# Computed binding effects of VH and VL changes against dihydrolipoamide acyltransferase

Target, dihydrolipoamide acyltransferase from Gammaproteobacteria: MAVSMQNGVLLEWYADNGSEVIEGQPLYSLEIEKTAVDVEAPATGILTCTGEEGETYPVGAVIGEITTS

Starting design, an antibody Fv with VH and VL each numbered sequentially: VH: QVQLQESGAELVRPGASVKLSCKASGYRFTSAIINWVKQRPGQGLEWIGNIDPEDGEVNYNQKFKDKATLTVDKSSNTAYIQLSSPTSEDSAVYYCTRRTRYRIYWGQGTTLTVSA VL: DIQLTQSPALMSASPGEKVTMTCSASSSVKYIYWYQQKPRSSPKPWIYLTVTKASGVPARFSGSGSGTSYSLTISSMEAEDAATYYCQQFEGGVVTFGGGTKLELK

A model of the two together, with the target as the first chain:
């Protein structure tokens, strides 16, 4: 399942690349107009991080993937 | 990527004030709380306190309130812990950590030895 | 402040055995973090957010729990797993650590 960015700066990944994440847990934070917003994992599975912390991404940009079983 | 580079090992005499440093890189220094953690040889981990680099606000574990002083220098992205009147009980590894809402990132630790 | 009590303080396991250690909180917390520490080394992040393994952590490790009761499990002990494990929380800004569980190879 793709992890798609909201418009803004990717601030921090809350899970490492290659780790298992659980649906609903904090997955990453982003900054929109100086406001930090936490985004939750949309599914349970193995996270692949492709987005880089500190980089700006537009709405719908794919910054990662969760591989379900 | 994100690094917390702590100062090198220190050997001090009892009573000689010492200041340990923790230089941060790879993230915006004011975006995360810096914590300091003490570990004596063979002992567990003790939280000393934290400092918010944005405004310099400090919270201390009561045990360390009269021992440790936490400061930051935003221009050099460096956090400091100063230990007053060190004794052998202060001989330990001191870790700085970067705390965000859901993660803690650790420095490599600085060994302080207070010799009699 | 929320106090964390780890048990047992000391345990041993033979290769292949399942290992479970616990971390009890004095009041409810949402997330527990686990660290592995070997002698003369700094603590290594091991489990984040109760269940999320840090990079490089073997699949045999898992974290679980909620509320006041949390566990770290090794499905099959290996020699390299001998270490001290600490639980931690920082809800509300104050960091507390459990006293540690020392896991030895039997």
């Amino acid at each position: 399942m793709a992890v798609s960015m909201q418009n803004g700066v990717l601030l921090e990944w809350y899970a490492d690349n290659g780790s298992e994440v659980i649906e609903g847990q904090p997955l990453y934070s982003l900054e929109i107009e100086k406001t930090a917003v936490d985004v939750e994992a949309p599914a349970t599975g193995i996270l692949t991080c492709t987005g880089e912390e500190g980089e700006t991404y537009p709405v719908g940009a794919v910054i990662g993937e969760i591989t379900t079983s | 990527q994100v690094q917390l580079q702590e100062s090198g090992a220190e050997l001090v005499r009892p009573g000689a004030s010492v200041k340990l440093s923790c230089k941060a890189s790879g993230y915006r220094f004011t975006s995360a709380i810096i914590n300091w953690v003490k570990q004596r040889p063979g002992q567990g981990l003790e939280w000393i306190g934290n400092i918010d680099p944005e405004d310099g606000e400090v919270n201390y574990n009561q045990k360390f309130k009269d021992k440790a002083t936490l400061t930051v220098d935003k221009s050099s992205n460096t956090a400091y812990i100063q230990l007053s009147s060190p004794t052998s009980e202060d001989s330990a590894v001191y870790y700085c950590t970067r705390r965000t809402r859901y993660r803690i990132y650790w420095g490599q630790g600085t060994t302080l030895t207070v010799s009699a | 402040d929320i106090q964390l009590t780890q048990s047992p303080a000391l345990m041993s396991a033979s290769p292949g055995e399942k290992v479970t250690m616990t971390c009890s909180a004095s009041s409810s917390v949402k997330y527990i973090y686990w660290y592995q520490q070997k002698p003369r080394s700094s603590p290594k992040p091991w489990i984040y957010l109760t269940v999320t393994k840090a990079s490089g952590v073997p699949a045999r490790f898992s974290g679980s729990g909620s509320g006041t009761s949390y566990s770290l499990t090794i499905s099959s002990m290996e020699a390299e797993d001998a270490a001290t494990y600490y639980c931690q929380q920082f809800e509300g800004g104050v960091v507390t650590f459990g006293g540690g569980t020392k896991l030895e190879l039997k």

All structures and binding effects described here are computed; none has been measured in an experiment.

## The VL framework and CDR-L3

Changing VL Y48→T together with VL V94→P is predicted to improve binding, and this variant becomes the parent. Y48 is a framework residue that packs on target D16, and T48 makes no steady contact in its place. V94, in CDR-L3, touches nothing on the target before or after the change to proline. VH R101 also loses its packing on target D38. The contacts therefore do not explain the gain, and the two changes cannot be credited separately.

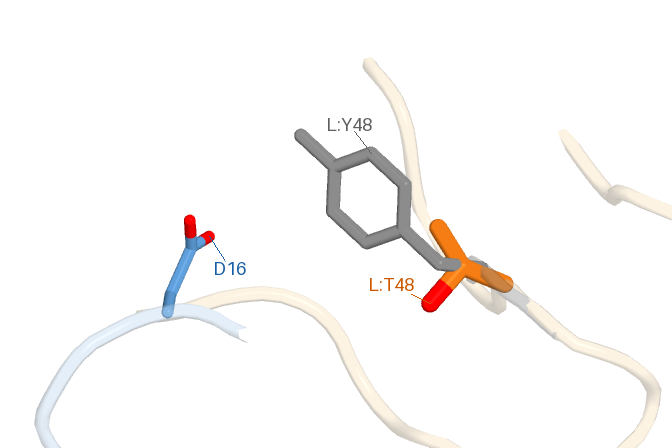
VL Y48→T beside target D16, with the old side chain gray, the new one orange and the target blue. In every panel, a dashed line is a polar contact in that particular model; the description keeps to bonds found in a majority of the models.

## CDR-H3 and CDR-H1

Per the predictions, VH T100→N with VH R103→S appears to compromise binding severely, so the parent stays as it is. Both residues sit in CDR-H3. In the parent, T100 hydrogen-bonds to target E12 and packs on it, while R103 forms a salt bridge with target D16, packs on target Y14 and hydrogen-bonds to the backbone of target W13. The variant has no reliably placed interface to compare. A likely factor is that serine is neutral and cannot replace arginine's charge opposite D16.

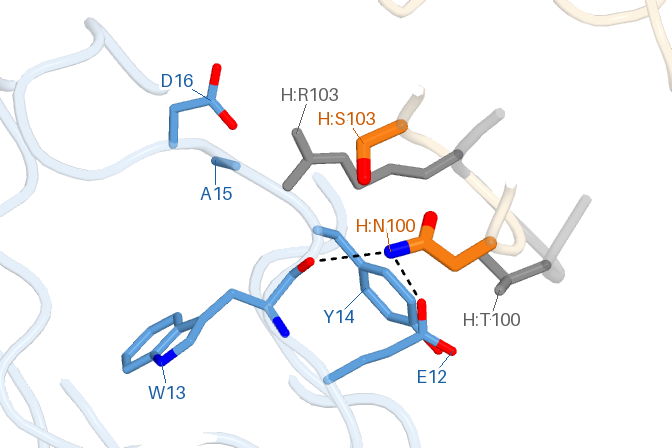
VH T100→N and R103→S near target E12, W13, Y14, A15 and D16.

VH T30→K plus VH I33→L: predicted binding deteriorates versus the parent, which is kept. The drop is plain rather than large. Both positions lie in CDR-H1, and neither the old nor the new side chains hold a steady contact with the target. The interface offers no explanation for the loss.

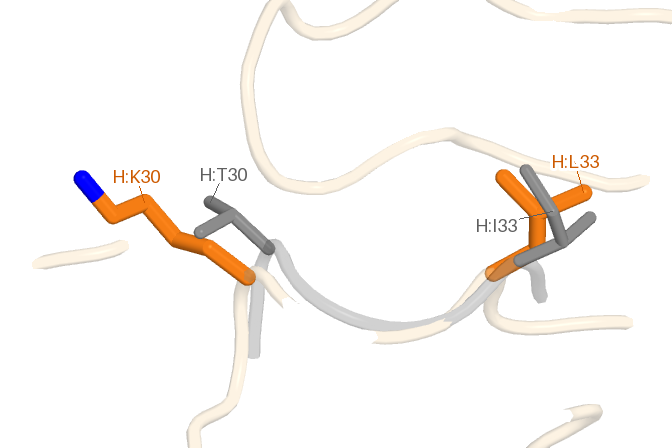
VH T30→K and I33→L, with no target residue close enough to be drawn.

## CDR-H3 together with CDR-L2

In terms of predicted binding, VH T100→G with VL T52→D is a large step backward from the parent, which stands. T100 contributes its hydrogen bond and packing at target E12; T52, in CDR-L2, hydrogen-bonds to target Q25. The new side chains have no dependable modelled position. One plausible problem is charge: aspartate brings a negative group to a part of the target that already carries the acidic residue E20.

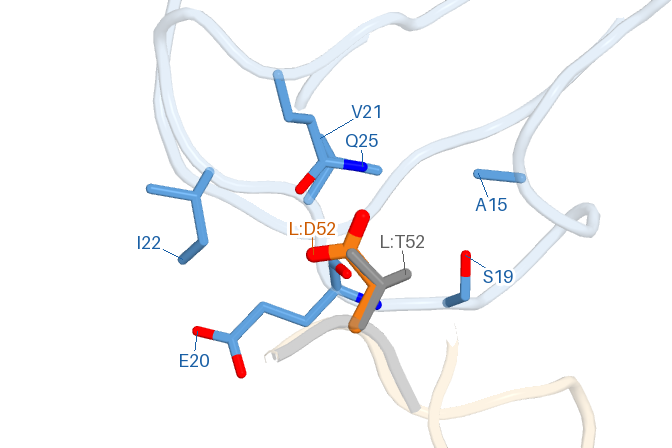
VL T52→D laid onto the parent's pose, near target S19, E20 and Q25.

Checked in silico, VH Y102→K with VL K53→H looks like a severe binder downgrade, and neither change is kept. In the parent, the CDR-H3 residue Y102 packs on target Y14 and P26, and the CDR-L2 residue K53 forms a salt bridge with target E20. The model gives no trustworthy placement for either replacement. Lysine lacks the aromatic ring that Y102 lays against Y14 and P26, which may account for part of the loss.

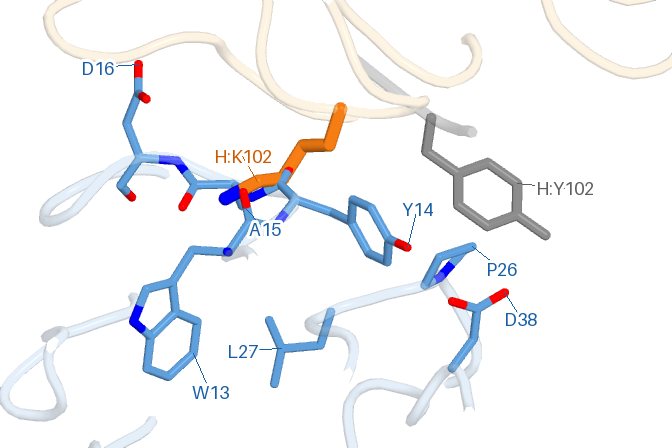
VH Y102→K laid onto the parent's pose, near target Y14, P26 and D38.

Predicted binding is also evaluated for VH Y105→N with VL A54→H, which hurts it badly; the parent is unchanged. Y105, in CDR-H3, hydrogen-bonds to target E12, whereas A54, in CDR-L2, makes only slight contact with target D16. The variant's interface is too uncertain to read. Asparagine is polar but much smaller than tyrosine, so it may not reach E12 as well.

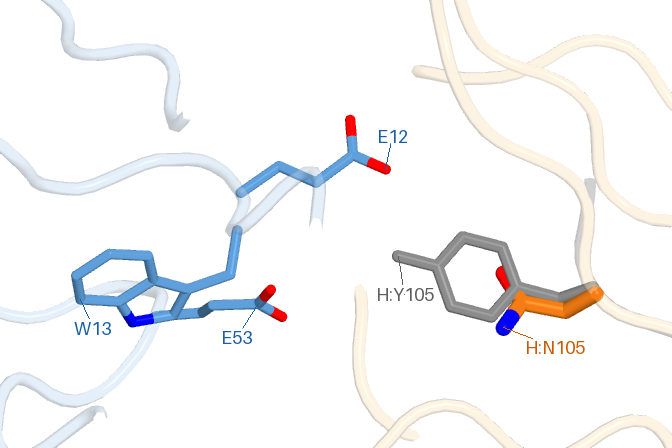
VH Y105→N laid onto the parent's pose, near target E12, W13 and E53.

VH R99→Q with VL K53→R is predicted to improve binding, and both changes carry forward into a new parent. R99 is a CDR-H3 residue with no steady target contact, and Q99 has none either. At position 53 the positive charge is retained, but lysine's salt bridge with target E20 gives way to only light contact between R53 and target S19 and E20. VL V51 also loses its packing on target I22. The visible contacts thus become weaker while the prediction improves, so the source of the gain remains unclear.

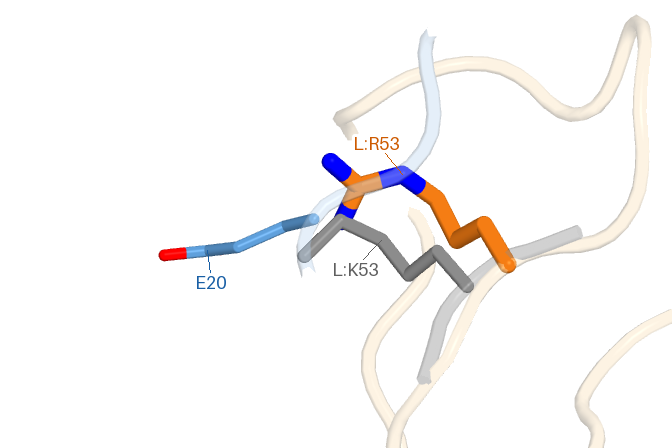
VL K53→R near target E20.

## CDR-H3 and CDR-L3 away from the target

Per the predictions, VH I104→M with VL F90→S appears to compromise binding, by a plain margin, and the parent is retained. I104 lies in CDR-H3 and F90 in CDR-L3; neither position holds a steady target contact in either design. VL L49 even gains packing on target Q25. The lost binding may reflect disturbance within the antibody itself, since serine replaces a large aromatic side chain with a small polar one.

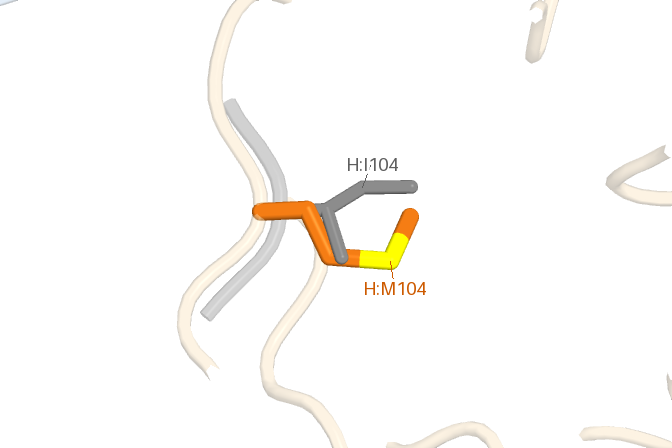
VH I104→M, with no target residue close enough to be drawn.

## CDR-L2 and CDR-L1

VL L49→F plus VL V51→F: predicted binding holds steady versus the parent, which remains in place. Both residues are in CDR-L2. L49 packs on target P26, and F49 extends that packing to target Y14 and Q25. V51 only grazes target I22 and Q25, while F51 packs on I22. Nearby, VL T52 gains packing on target E20. VL S55 exchanges its backbone hydrogen bond to target D16, and its packing there, for a hydrogen bond to the backbone of target N17 and packing on target S19. The added aromatic contact may be offset by the contacts lost at D16.

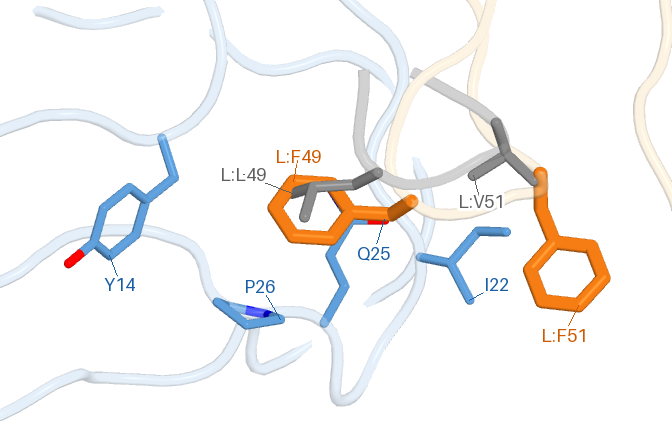
VL L49→F and V51→F near target Y14, I22, Q25 and P26.

In terms of predicted binding, VL Y31→M with VL R53→F is a large step backward from the parent, which stays. Y31, in CDR-L1, packs on target P26, but M31 makes no steady contact. At position 53, R53 lightly touches target S19 and E20, and F53 lightly touches target D16 and S19. VL T52 also loses its hydrogen bond to target Q25. The missing aromatic contact with P26 is a reasonable suspect, although the variant does not separate it from the other change.

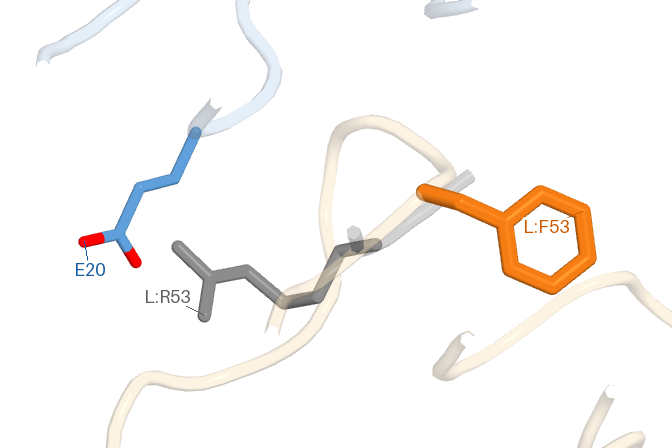
VL R53→F near target E20.

## CDR-H3 and CDR-L2 around the acidic residues

Checked in silico, VH R103→N with VL A54→V looks like a severe binder downgrade, and the parent is kept. R103 holds the salt bridge with target D16, the packing on target Y14 and the hydrogen bond to the backbone of target W13; A54 makes slight contact with D16. No dependable pose emerges for the variant. Asparagine can hydrogen-bond but carries no charge, so it cannot restore the salt bridge.

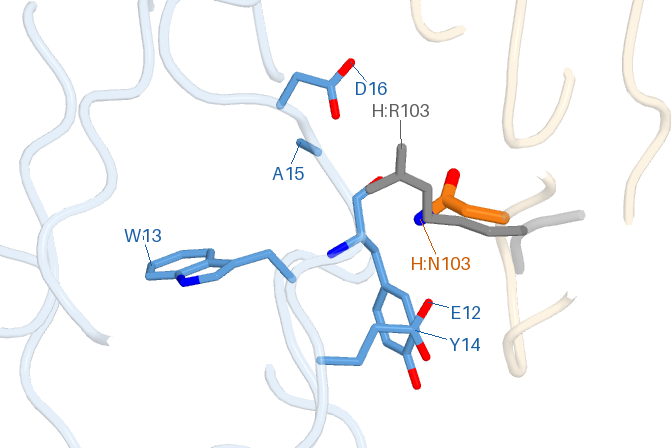
VH R103→N near target E12, W13, Y14, A15 and D16.

Predicted binding is evaluated for VH T100→N with VL T52→N, which hurts it badly; neither change is adopted. N100 keeps the hydrogen bond to target E12 but loses T100's packing there. N52 trades the hydrogen bond to target Q25 for one to target S19 and another to the backbone of target E20, and packs on target A15. Elsewhere, VH R98 gains a salt bridge with E12 and VL V51 packs on target I22. This busier contact list does not explain the large predicted loss.

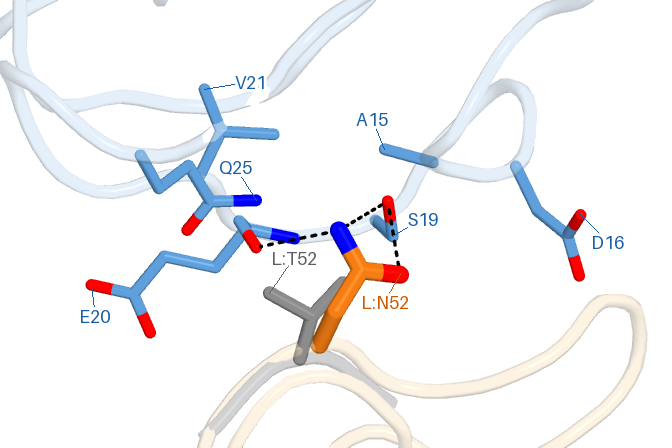
VL T52→N near target A15, S19, E20 and Q25.

## Within CDR-H3

VH R101→K with VH Y102→S is predicted to weaken binding severely, leaving the parent in place. R101 packs on target D38 and forms a salt bridge with it, while Y102 packs on target Y14 and P26. The variant's contacts cannot be read with confidence. Lysine preserves the positive charge, but serine gives up the broad aromatic surface at 102, a probable contributor to the loss.

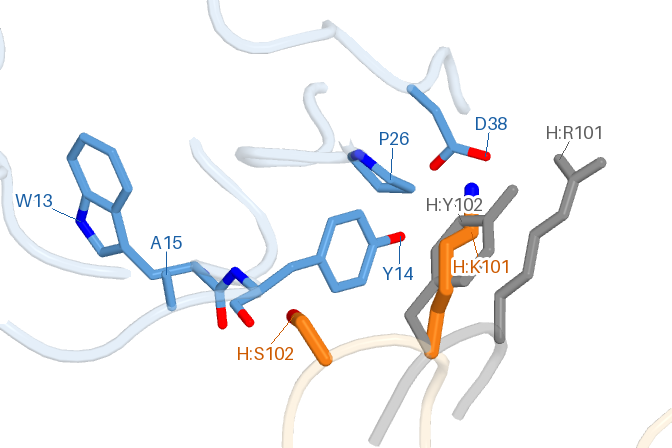
VH R101→K and Y102→S laid onto the parent's pose, near target Y14, P26 and D38.

Per the predictions, VH T100→N with VH Y105→V appears to compromise binding severely, and the parent is retained. N100 packs on target E12 and Y14 and hydrogen-bonds to the backbone of target W13, but T100's hydrogen bond to E12 is gone. Y105 both hydrogen-bonds to E12 and packs on it; V105 has no steady contact. The whole pose shifts: VH R98 forms a salt bridge with target E53, VH R103 packs on target A15 and D16, and VL S55 loses its D16 contacts. Valine's nonpolar side chain cannot replace tyrosine's hydrogen bond, which may contribute.

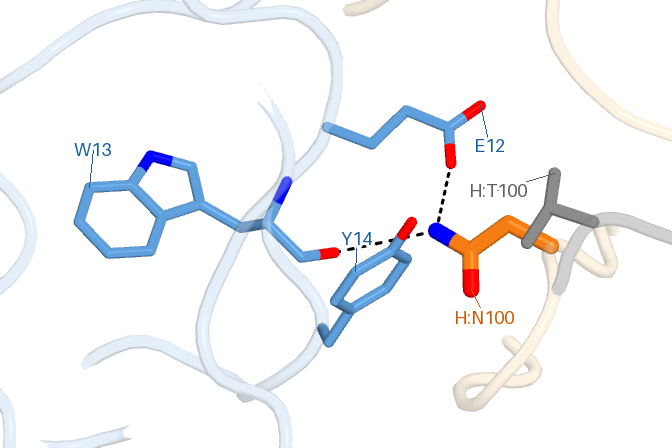
VH T100→N near target E12, W13 and Y14.

VH Y102→G plus VH R103→V: predicted binding deteriorates sharply versus the parent, which stays. Y102 supplies packing on target Y14 and P26, and R103 the salt bridge with target D16 along with its contacts at Y14 and W13. The model finds no convincing arrangement for the replacements. Together they remove an aromatic ring and a positive charge, a likely though unseparated cause.

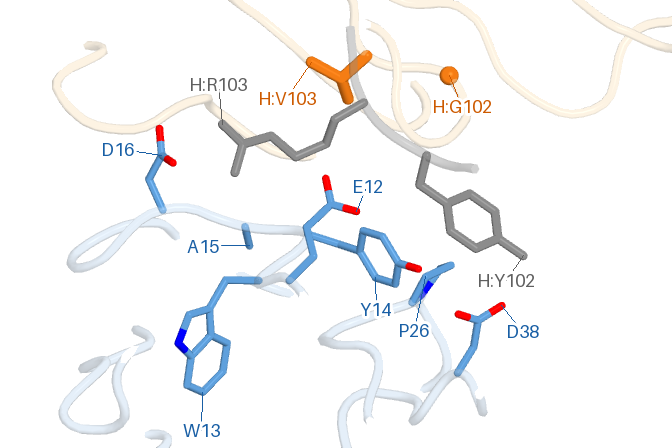
VH Y102→G and R103→V laid onto the parent's pose, near target Y14, D16 and P26.

## CDR-L1 and CDR-L2 at P26

In terms of predicted binding, VL Y31→N with VL L49→E is a large step backward from the parent, which is kept. Y31 and L49 both pack on target P26. Their replacements have no reliable modelled position. Exchanging an aromatic and a nonpolar side chain for a polar and a charged one probably suits the proline poorly.

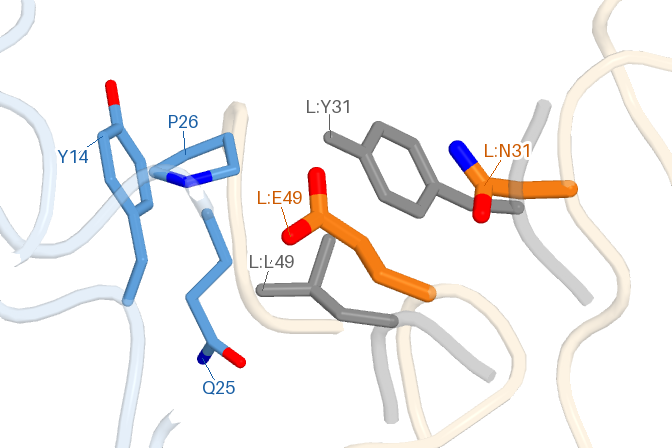
VL Y31→N and L49→E laid onto the parent's pose, near target Y14, Q25 and P26.

## The best design

The best design carries VL Y48→T, VL V94→P, VH R99→Q and VL K53→R. Its binding is predicted to be far better than the starting design's, with moderate confidence in the modelled interface: VH: QVQLQESGAELVRPGASVKLSCKASGYRFTSAIINWVKQRPGQGLEWIGNIDPEDGEVNYNQKFKDKATLTVDKSSNTAYIQLSSPTSEDSAVYYCTRQTRYRIYWGQGTTLTVSA VL: DIQLTQSPALMSASPGEKVTMTCSASSSVKYIYWYQQKPRSSPKPWITLTVTRASGVPARFSGSGSGTSYSLTISSMEAEDAATYYCQQFEGGPVTFGGGTKLELK

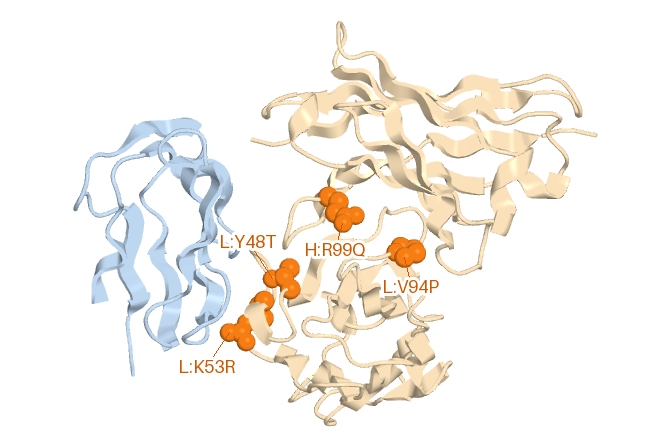
The whole final complex, with the target pale blue, the binder pale orange and the changed side chains as orange spheres.

## What this target wants from a binder

The predictions favor keeping the CDR-H3 contacts intact. Aromatic Y102 suits target Y14 and P26, and positively charged R103 suits target D16; every tested replacement at either position falls in a variant with a large predicted loss. T100 and Y105 serve target E12, where a side chain that both hydrogen-bonds and packs seems best. R101 matches target D38, but its only replacement, lysine, comes with a change at Y102, so its own importance is unresolved.

On VL, an aromatic residue at 31 and a nonpolar one at 49 fit target P26. Phenylalanine at 49 appears tolerated alongside V51→F. T52 is best left alone for now, though both of its replacements accompany changes at T100. Arginine at 53 belongs to a favorable pair, while histidine and phenylalanine appear only in poor ones.

The predictions advise against adding negative charge near the target's acidic residues, and against small, neutral substitutes for Y102 or R103. Because every variant combines two changes, these preferences are inferences rather than isolated effects. The gains themselves come without a clear explanation in the contacts.